The target was an endonuclease domain-containing protein from Microbacterium, possibly a single domain of it. The site was a largely helical surface with adjoining loops, mixing hydrophobic and charged side chains.

Target sequence: MSVLDALIHASECVDDVDFVAAVDSALHLQLLTRRDLDRLFSAVRPAKRLLRRLVNGRAESGTETIVRLLAIRLGFRVEVQKYIDGVGRVDLLLDGWLVVECDSKAHHSSWDEQREDRRRDQELAKRGYASYRALAEDILFHLDRVEAALRGYLLVGRKQLAGV

The binder was a nanobody, numbered here sequentially rather than by an antibody scheme.

Starting sequence: QVQLVESGGGLVQAGGSLRLSCAASGFTYTIPTMGWYRQAPGKEREFVAAISLILLSTYYADSVKGRFTISRDNAKNTVYLQMNSLKPEDTAVYYCAVRTGFFISRSERDYYWGQGTQVTVSS

Here is the predicted structure of the unmutated complex.
């Protein structure tokens, strides 16, 4: 079964979020071309064709796509792979102030990697960003935890707008 | 009804290998994500590995990366964990995990766990 055929089947068998995440992952892994994308959305039922607007070829992992779509549903404005001067590219920037990093693997990393993550968080904080690192296992098996964290940050944003 | 049956656990000396399997039944077709967690005595359950057919990706905890390999038989809805270069720290009950999809409106019934299989690695 080709990747294209598998994705056409998935459009009927899995939830819309998983489907969009699968398409983004296939594009990132170069298993699906842009021309294949046209073929895919021509082959899905009309009700699914609007999902093409949610596909983002800049997403670097399926877990990133899952968190992006969750954030959109929660009402965040989302920028993908945003460059922040002095920090580099971040996975997601929500409402212009909340950086979310979507680890593609569990971080039981070396002490050096943990130190680098903390310095990156300091640089973000110095520039007025909050940061949240979402674990791949939570995204995959405990998405309710990721949602709860994002809802907490949504409350933070609402308090700021209400004129603290 | 959904059932997850793990097998392949046992006692092995450090440096040895084991292959765990988990057969998932009660599902109709595509299971988006299958994986493994483990729990050592007195510790919290921790993630080990996952494979997603829909995301075309595998995920590993850093502590097992390079030593463990997750794979799947699509026709059987069966997930495997090949565990090489085993260490005493790998001693735990290993649990199969299945996520059936449906992210945003999910209930806890969308996550299924097996009963576990004991892996003991002696030094």
């Amino acid at each position: 079964m080709s990747v294209l055929d598998a994705l056409i089947h998935a459009s009927e068998c899995v939830d819309d979020v998983d489907f969009v995440a699968a398409v983004d992952s296939a594009l990132h892994l170069q298993l699906l071309t842009r021309r294949d994308l046209d073929r895919l959305f021509s082959a899905v039922r009309p009700a699914k064709r609007l999902l093409r607007r949610l596909v983002n070829g800049r997403a670097e992992s399926g877990t990133e796509t899952i968190v992006r779509l969750l954030a959109i549903r929660l009402g965040f404005r989302v920028e993908v792979q945003k460059y922040i001067d002095g920090v580099g590219r971040v996975d997601l920037l929500l409402d212009g102030w909340l950086v979310v990093e979507c680890d593609s693997k569990a971080h039981h990393s070396s002490w050096d990697e943990q130190r680098e993550d903390r310095r990156r968080d300091q640089e973000l904080a110095k520039r007025g960003y909050a940061s949240y690192r979402a674990l791949a296992e939570d995204i995959l098996f405990h998405l309710d935890r990721v949602e709860a964290a994002l809802r907490g940050y949504l409350l933070v944003g609402r308090k700021q707008l209400a004129g603290v | 009804q959904v059932q997850l049956v793990e097998s392949g656990g046992g006692l092995v000396q450090a440096g040895g290998s084991l292959r765990l399997s988990c057969a998932a039944s009660g599902f109709t077709y595509t299971i988006p994500t299958m994986g493994w967690y483990r729990q050592a005595p007195g510790k919290e359950r921790e993630f080990v590995a996952a494979i997603s057919l829909i995301l075309l990706s595998t995920y590993y905890a850093d502590s097992v990366k390079g030593r463990f390999t997750i794979s799947r038989d699509n026709a059987k809805n069966t997930v495997y964990l090949q565990m090489n270069s085993l260490k005493p720290e790998d001693t735990a009950v290993y649990y199969c995990a299945v996520r059936t999809g449906f992210f945003i409106s999910r209930s806890e019934r969308d996550y299924y766990w097996g009963q576990g299989t004991q892996v003991t690695v002696s030094s």

Every structure and change in binding described here was computed, and none was measured.

At the start, several binder residues surrounded target Phe141. Binder Arg99, in the third binding loop (CDR3), formed a salt bridge with target Asp18, while binder Phe103 lay against target Val17, Ile66 and Leu143.

## Variant 1: Y59S/F103Y

Y59S/F103Y scored far below the start, which remained the working design. In CDR2, binder Tyr59 had rested on target Thr63, Ser104 and Leu140. Serine would remove most of that packing, and tyrosine at 103 would bring a hydroxyl to a hydrophobic patch. Either may have hurt, but the variant could not be placed reliably.

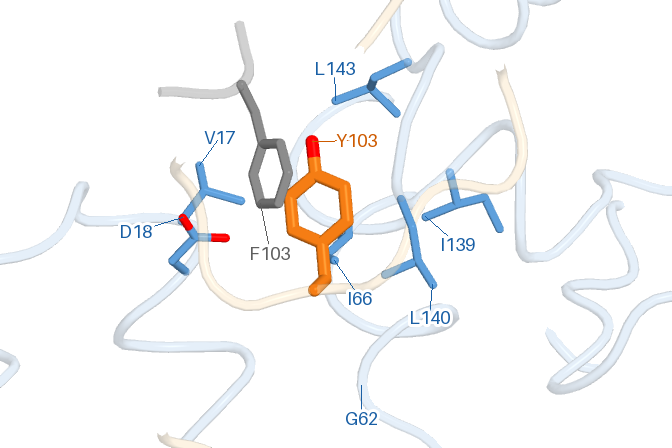
F103Y, with the old side chain gray and the new orange, near target Val17, Ile66 and Leu143 in blue. Here and below, any dashes link polar atoms that lie close in one sampled model; the discussion ignores those that don't recur across predictions.

## Variant 2: T33V/F103R

T33V/F103R was predicted to be advantageous and became the working design. In CDR1, binder Val33 kept threonine's contact with target Phe141 and added Leu140, plausibly because a methyl suited those neighbours better than a hydroxyl. Binder Arg103 found no lasting partner, but the adjacent Phe102 now covered target Val17, Ile66 and Leu143. Either replacement could have supplied the gain.

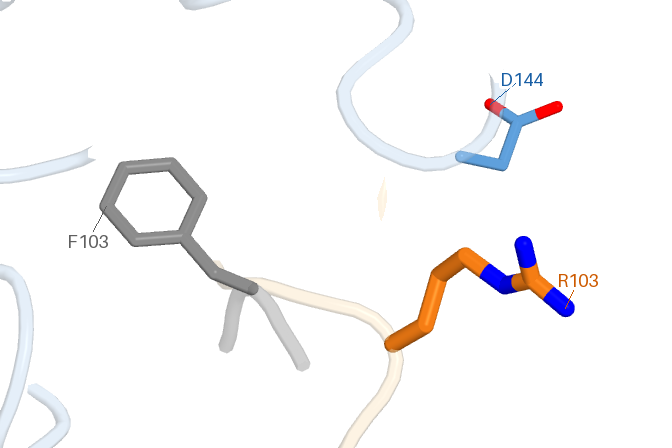
F103R, shown with target Asp144.

## Variant 3: I54K/A97Y

Predicted binding was far weaker with I54K/A97Y, and no dependable pose emerged. In CDR2, binder Ile54 had touched target Asp18 and Ala22, while CDR3's Ala97 sat against target Phe141. Lysine might seem suited to the nearby acid, but it may have packed poorly, or the tyrosine may have crowded Phe141.

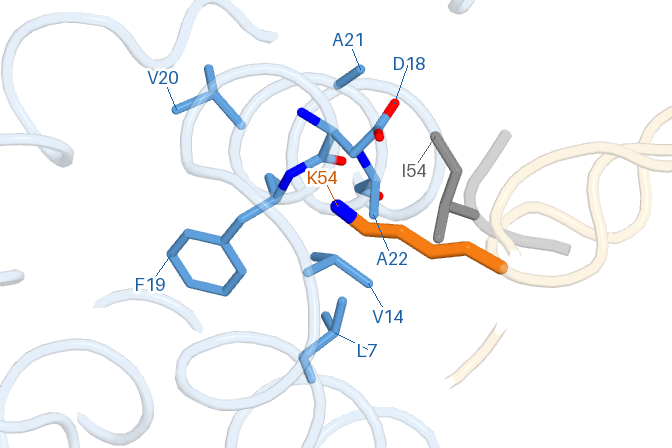
I54K beside target Asp18 and Ala22.

## Variant 4: P32R/F102I

P32R/F102I was predicted to be tolerated, scoring about level with the working design, and was not adopted. Binder Pro32 had simply rested on target Asp18. Arg32 added a salt bridge to it and a hydrogen bond to the target Leu140 backbone, but binder Arg99 lost those same bonds, suggesting an exchange with little net benefit. Binder Ile102 retained target Val17 and Leu143 but lost Ile66, while framework Tyr37 gained hydrogen bonds to target Glu137 and His142.

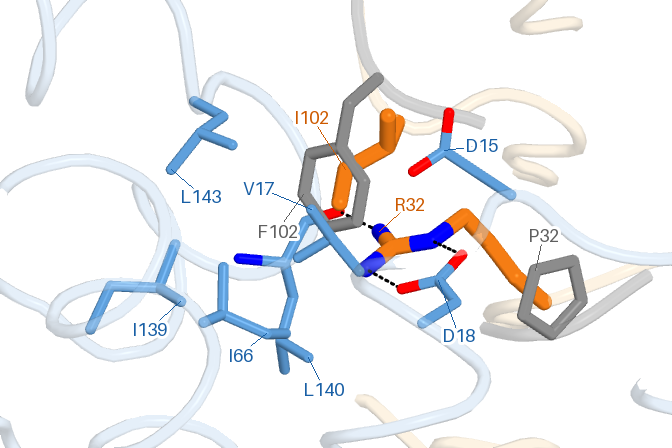
P32R and F102I among target Val17, Asp18, Leu140 and Leu143.

## Variant 5: G35V/F102Y

The predicted effect of G35V/F102Y was strongly negative, and the binding geometry was uncertain. Binder Gly35 had only grazed target Phe141, but that need not have meant room for valine. Tyrosine would also add a polar group where binder Phe102 had met a mostly hydrophobic surface.

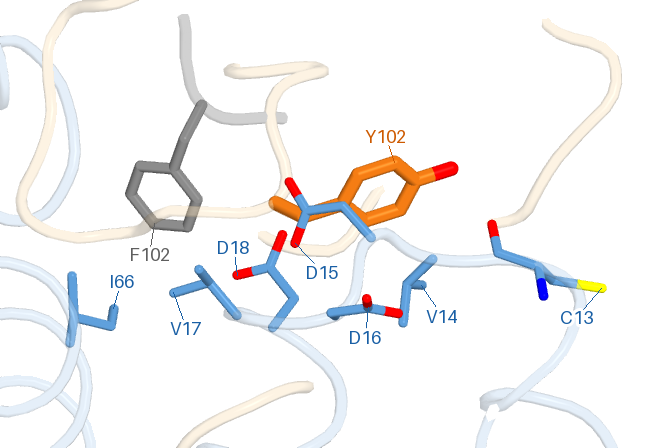
F102Y near target Val17, Asp18 and Ile66.

## Variant 6: Y59M/Y111R

Y59M/Y111R was expected to reduce affinity. Binder Met59 kept target Ala136 and Leu140 but lost Thr63. In CDR3, Arg111 still leaned on target Phe141, exchanging tyrosine's hydrogen bond to the Leu143 backbone for bonds to the Phe141 backbone and His142, plus a salt bridge with Asp144. These apparently failed to repay the lost packing or the cost of drawing a charge out of water.

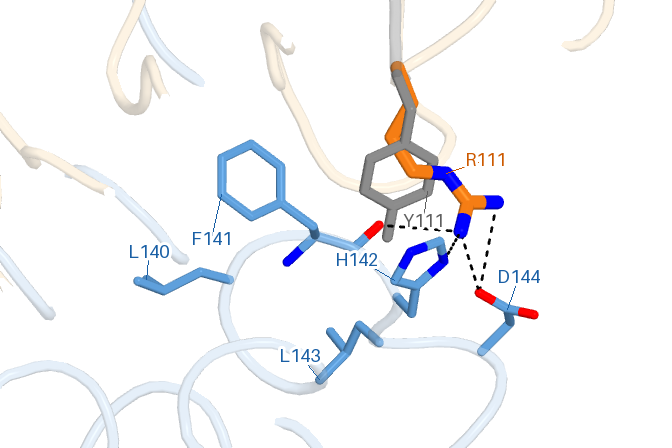
Y111R beside target Phe141, His142 and Asp144.

## Variant 7: G35L/R103K

G35L/R103K scored far below the working design and gave no trustworthy pose. Binder Arg103 had held no stable contact, and lysine preserved its charge, so suspicion fell on leucine at 35, next to target Phe141. Both enlargements of that glycine were consistent with crowding, though neither was tested alone.

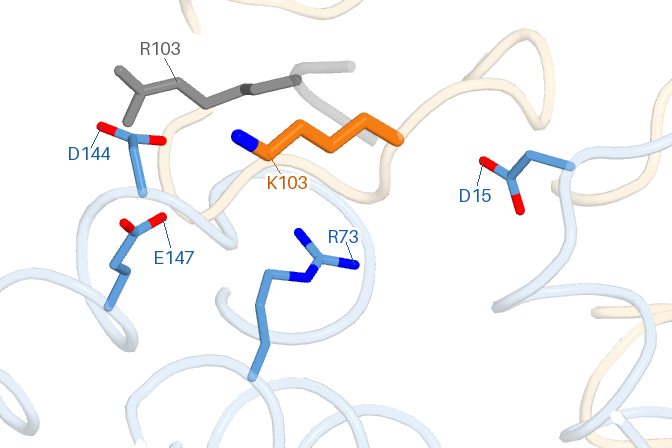
R103K, shown with target Arg73, Asp144 and Glu147.

## Variant 8: R99Q/F102I

R99Q/F102I was predicted to be severely damaging, with no clear placement on the target. Binder Arg99 had linked target Asp18, the Leu140 backbone and Phe141, and the shorter, neutral glutamine could not form its salt bridge. F102I had been tolerated earlier, which pointed toward R99Q, although P32R might have compensated on that occasion.

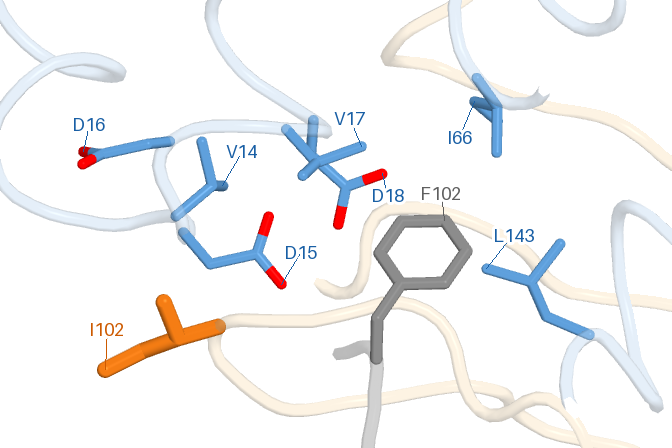
F102I near target Val17, Ile66 and Leu143.

## Variant 9: I54L/R99T

With I54L/R99T, predicted binding was much weaker, and the new contacts could not be established. Leucine preserved the hydrophobic character of binder position 54, beside target Asp18 and Ala22. Threonine lacked both the reach and the charge of binder Arg99, making it the likelier cause.

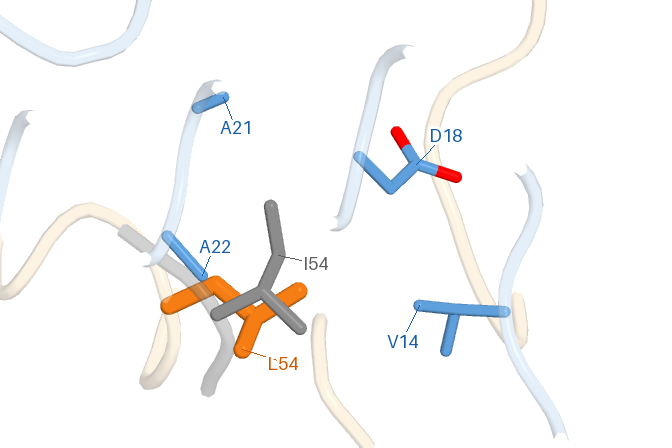
I54L beside target Asp18, Ala21 and Ala22.

## Variant 10: I54V/Y111L

I54V/Y111L was expected to enhance affinity, and both replacements joined T33V/F103R in the working design. Binder Val54 stayed on target Asp18 but released Ala22. Binder Leu111 stayed on target Phe141 without tyrosine's hydrogen bond to the Leu143 backbone. Elsewhere, binder Ile104 gained target Leu70, and binder Asp62 lost target His108. Smaller hydrophobic side chains may have let the surfaces settle together, but the contacts did not clearly explain the gain.

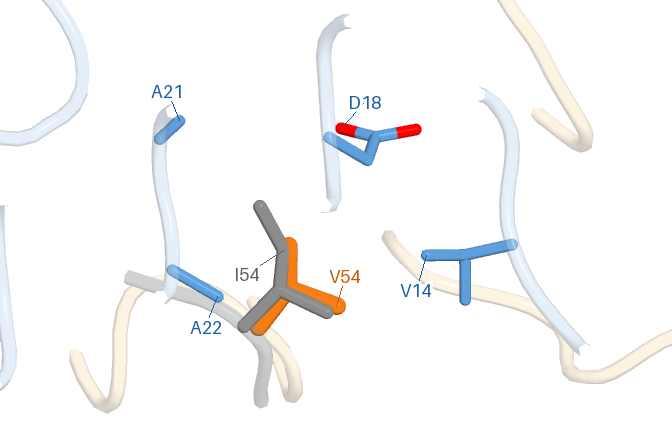
I54V beside target Asp18 and Ala22.

## Variant 11: R99K/S107G

R99K/S107G scored below the new working design. Binder Lys99 still touched target Phe141 but made neither arginine's salt bridge with Asp18 nor its bond to the Leu140 backbone. Positive charge alone therefore seemed insufficient. However, binder Gly107 also lost serine's hydrogen bond to the target Asp144 backbone, and binder Phe102 slipped off target Val17 and Asp18.

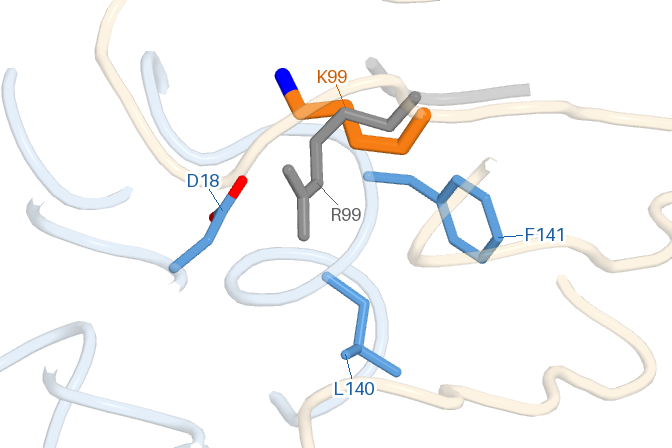
R99K among target Asp18, Leu140 and Phe141.

## Variant 12: R99K/D110N

For R99K/D110N, the predicted effect was large and negative. Binder Lys99 again lost both polar links. Binder Phe102 shifted from target Leu143 toward Leu140, and CDR1 lost contacts with target Val14 and Asp18, although binder Leu55 gained target Ile66. Neither Asp110 nor Asn110 of the binder steadily touched the target, so any contribution was probably indirect, perhaps through loop shape.

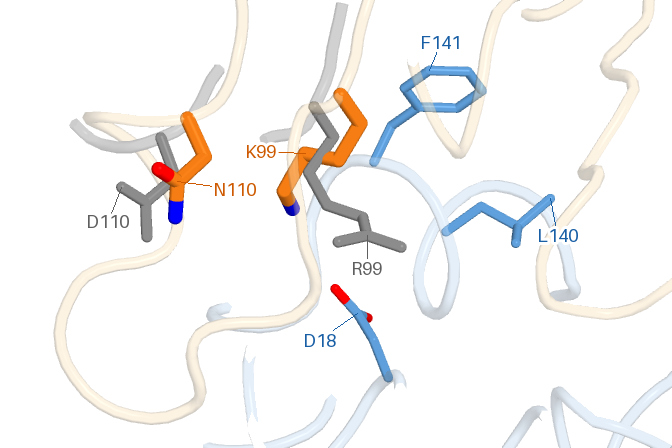
R99K and D110N, shown with target Asp18, Leu140 and Phe141.

## Variant 13: R99W/I104V

R99W/I104V was expected to reduce affinity greatly and yielded no convincing pose. Tryptophan put a bulky, uncharged ring where binder Arg99 had paired with target Asp18. Valine also shortened binder Ile104, possibly loosening its packing against target Leu70 and Arg73.

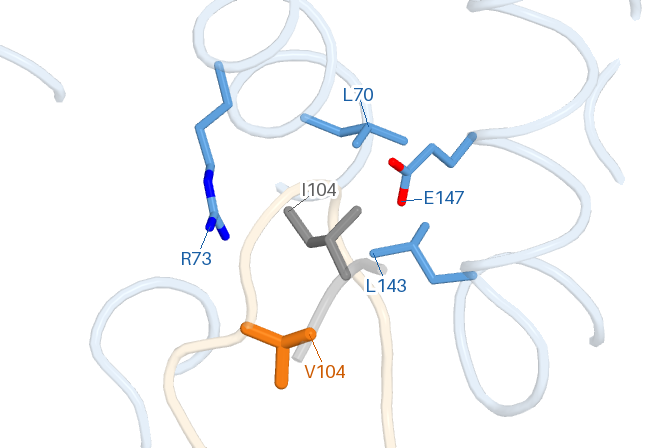
I104V near target Leu70 and Arg73.

## Variant 14: Y59H/F102N

Predicted binding was weaker for Y59H/F102N. Binder His59, like methionine before it, kept target Ala136 and Leu140 but lost Thr63, which binder Leu55 picked up. Binder Asn102 touched target Val17 and bonded through its backbone to Asp15, but gave up phenylalanine's contacts with Asp18, Ile66 and Leu143. A small polar residue probably covered this patch poorly.

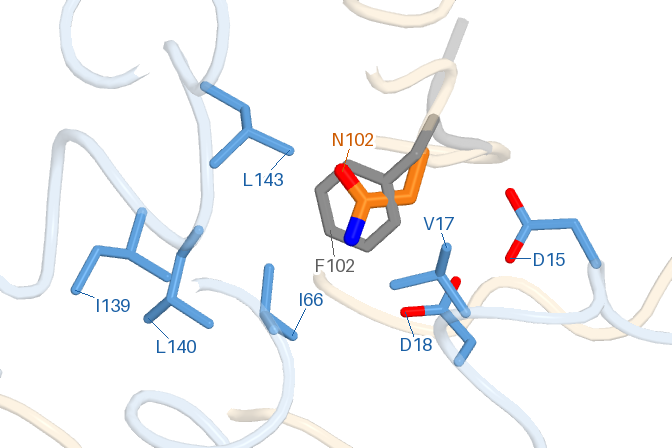
F102N among target Asp15, Val17, Ile66 and Leu143.

## Variant 15: R99W/S105D

R99W/S105D was predicted to be highly damaging, leaving the pose unresolved. Tryptophan again removed the charge of binder Arg99. Binder Ser105 had bonded through its backbone to target Glu147, so aspartate there may have added repulsion between two acids.

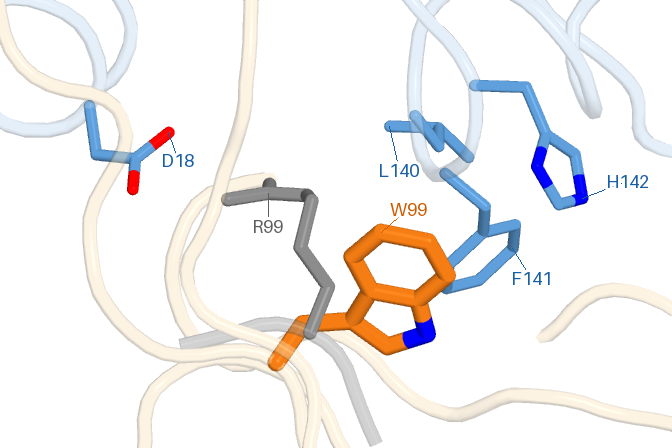
R99W near target Asp18, Leu140 and Phe141.

## What the predictions favored

The best design was variant 10, carrying T33V/I54V/F103R/Y111L. It scored far above the start, and its interface was modelled with confidence.

Final sequence: QVQLVESGGGLVQAGGSLRLSCAASGFTYTIPVMGWYRQAPGKEREFVAAISLVLLSTYYADSVKGRFTISRDNAKNTVYLQMNSLKPEDTAVYYCAVRTGFRISRSERDLYWGQGTQVTVSS

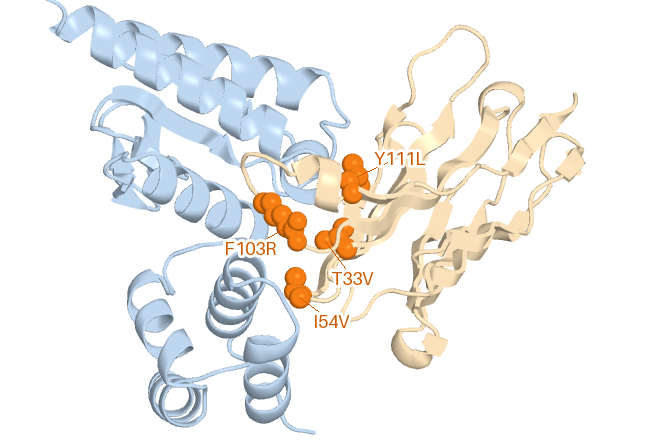
The final complex, with the target pale blue, the binder pale orange and side chains that differ from the start as orange spheres.

The predictions favored a mostly hydrophobic enclosure for target Phe141, built from binder Val33, Tyr37, Phe47, Ala50, Ala97 and Leu111. They also favored arginine at binder position 99, joining target Asp18 to the Leu140 backbone. Binder Phe102 supplied a broad nonpolar face for target Val17, Ile66 and Leu143, binder Tyr59 reached target Thr63, and a compact valine sufficed at binder position 54.

Because replacements came in pairs, these individual preferences remained inferences. Even so, every variant that replaced binder Arg99 scored below its working design. The predictions also argued against enlarging binder Gly35 or Ala97, replacing Tyr59, making position 102 polar, or placing an acid at 105, and extra polar bonds alone did not ensure stronger predicted binding.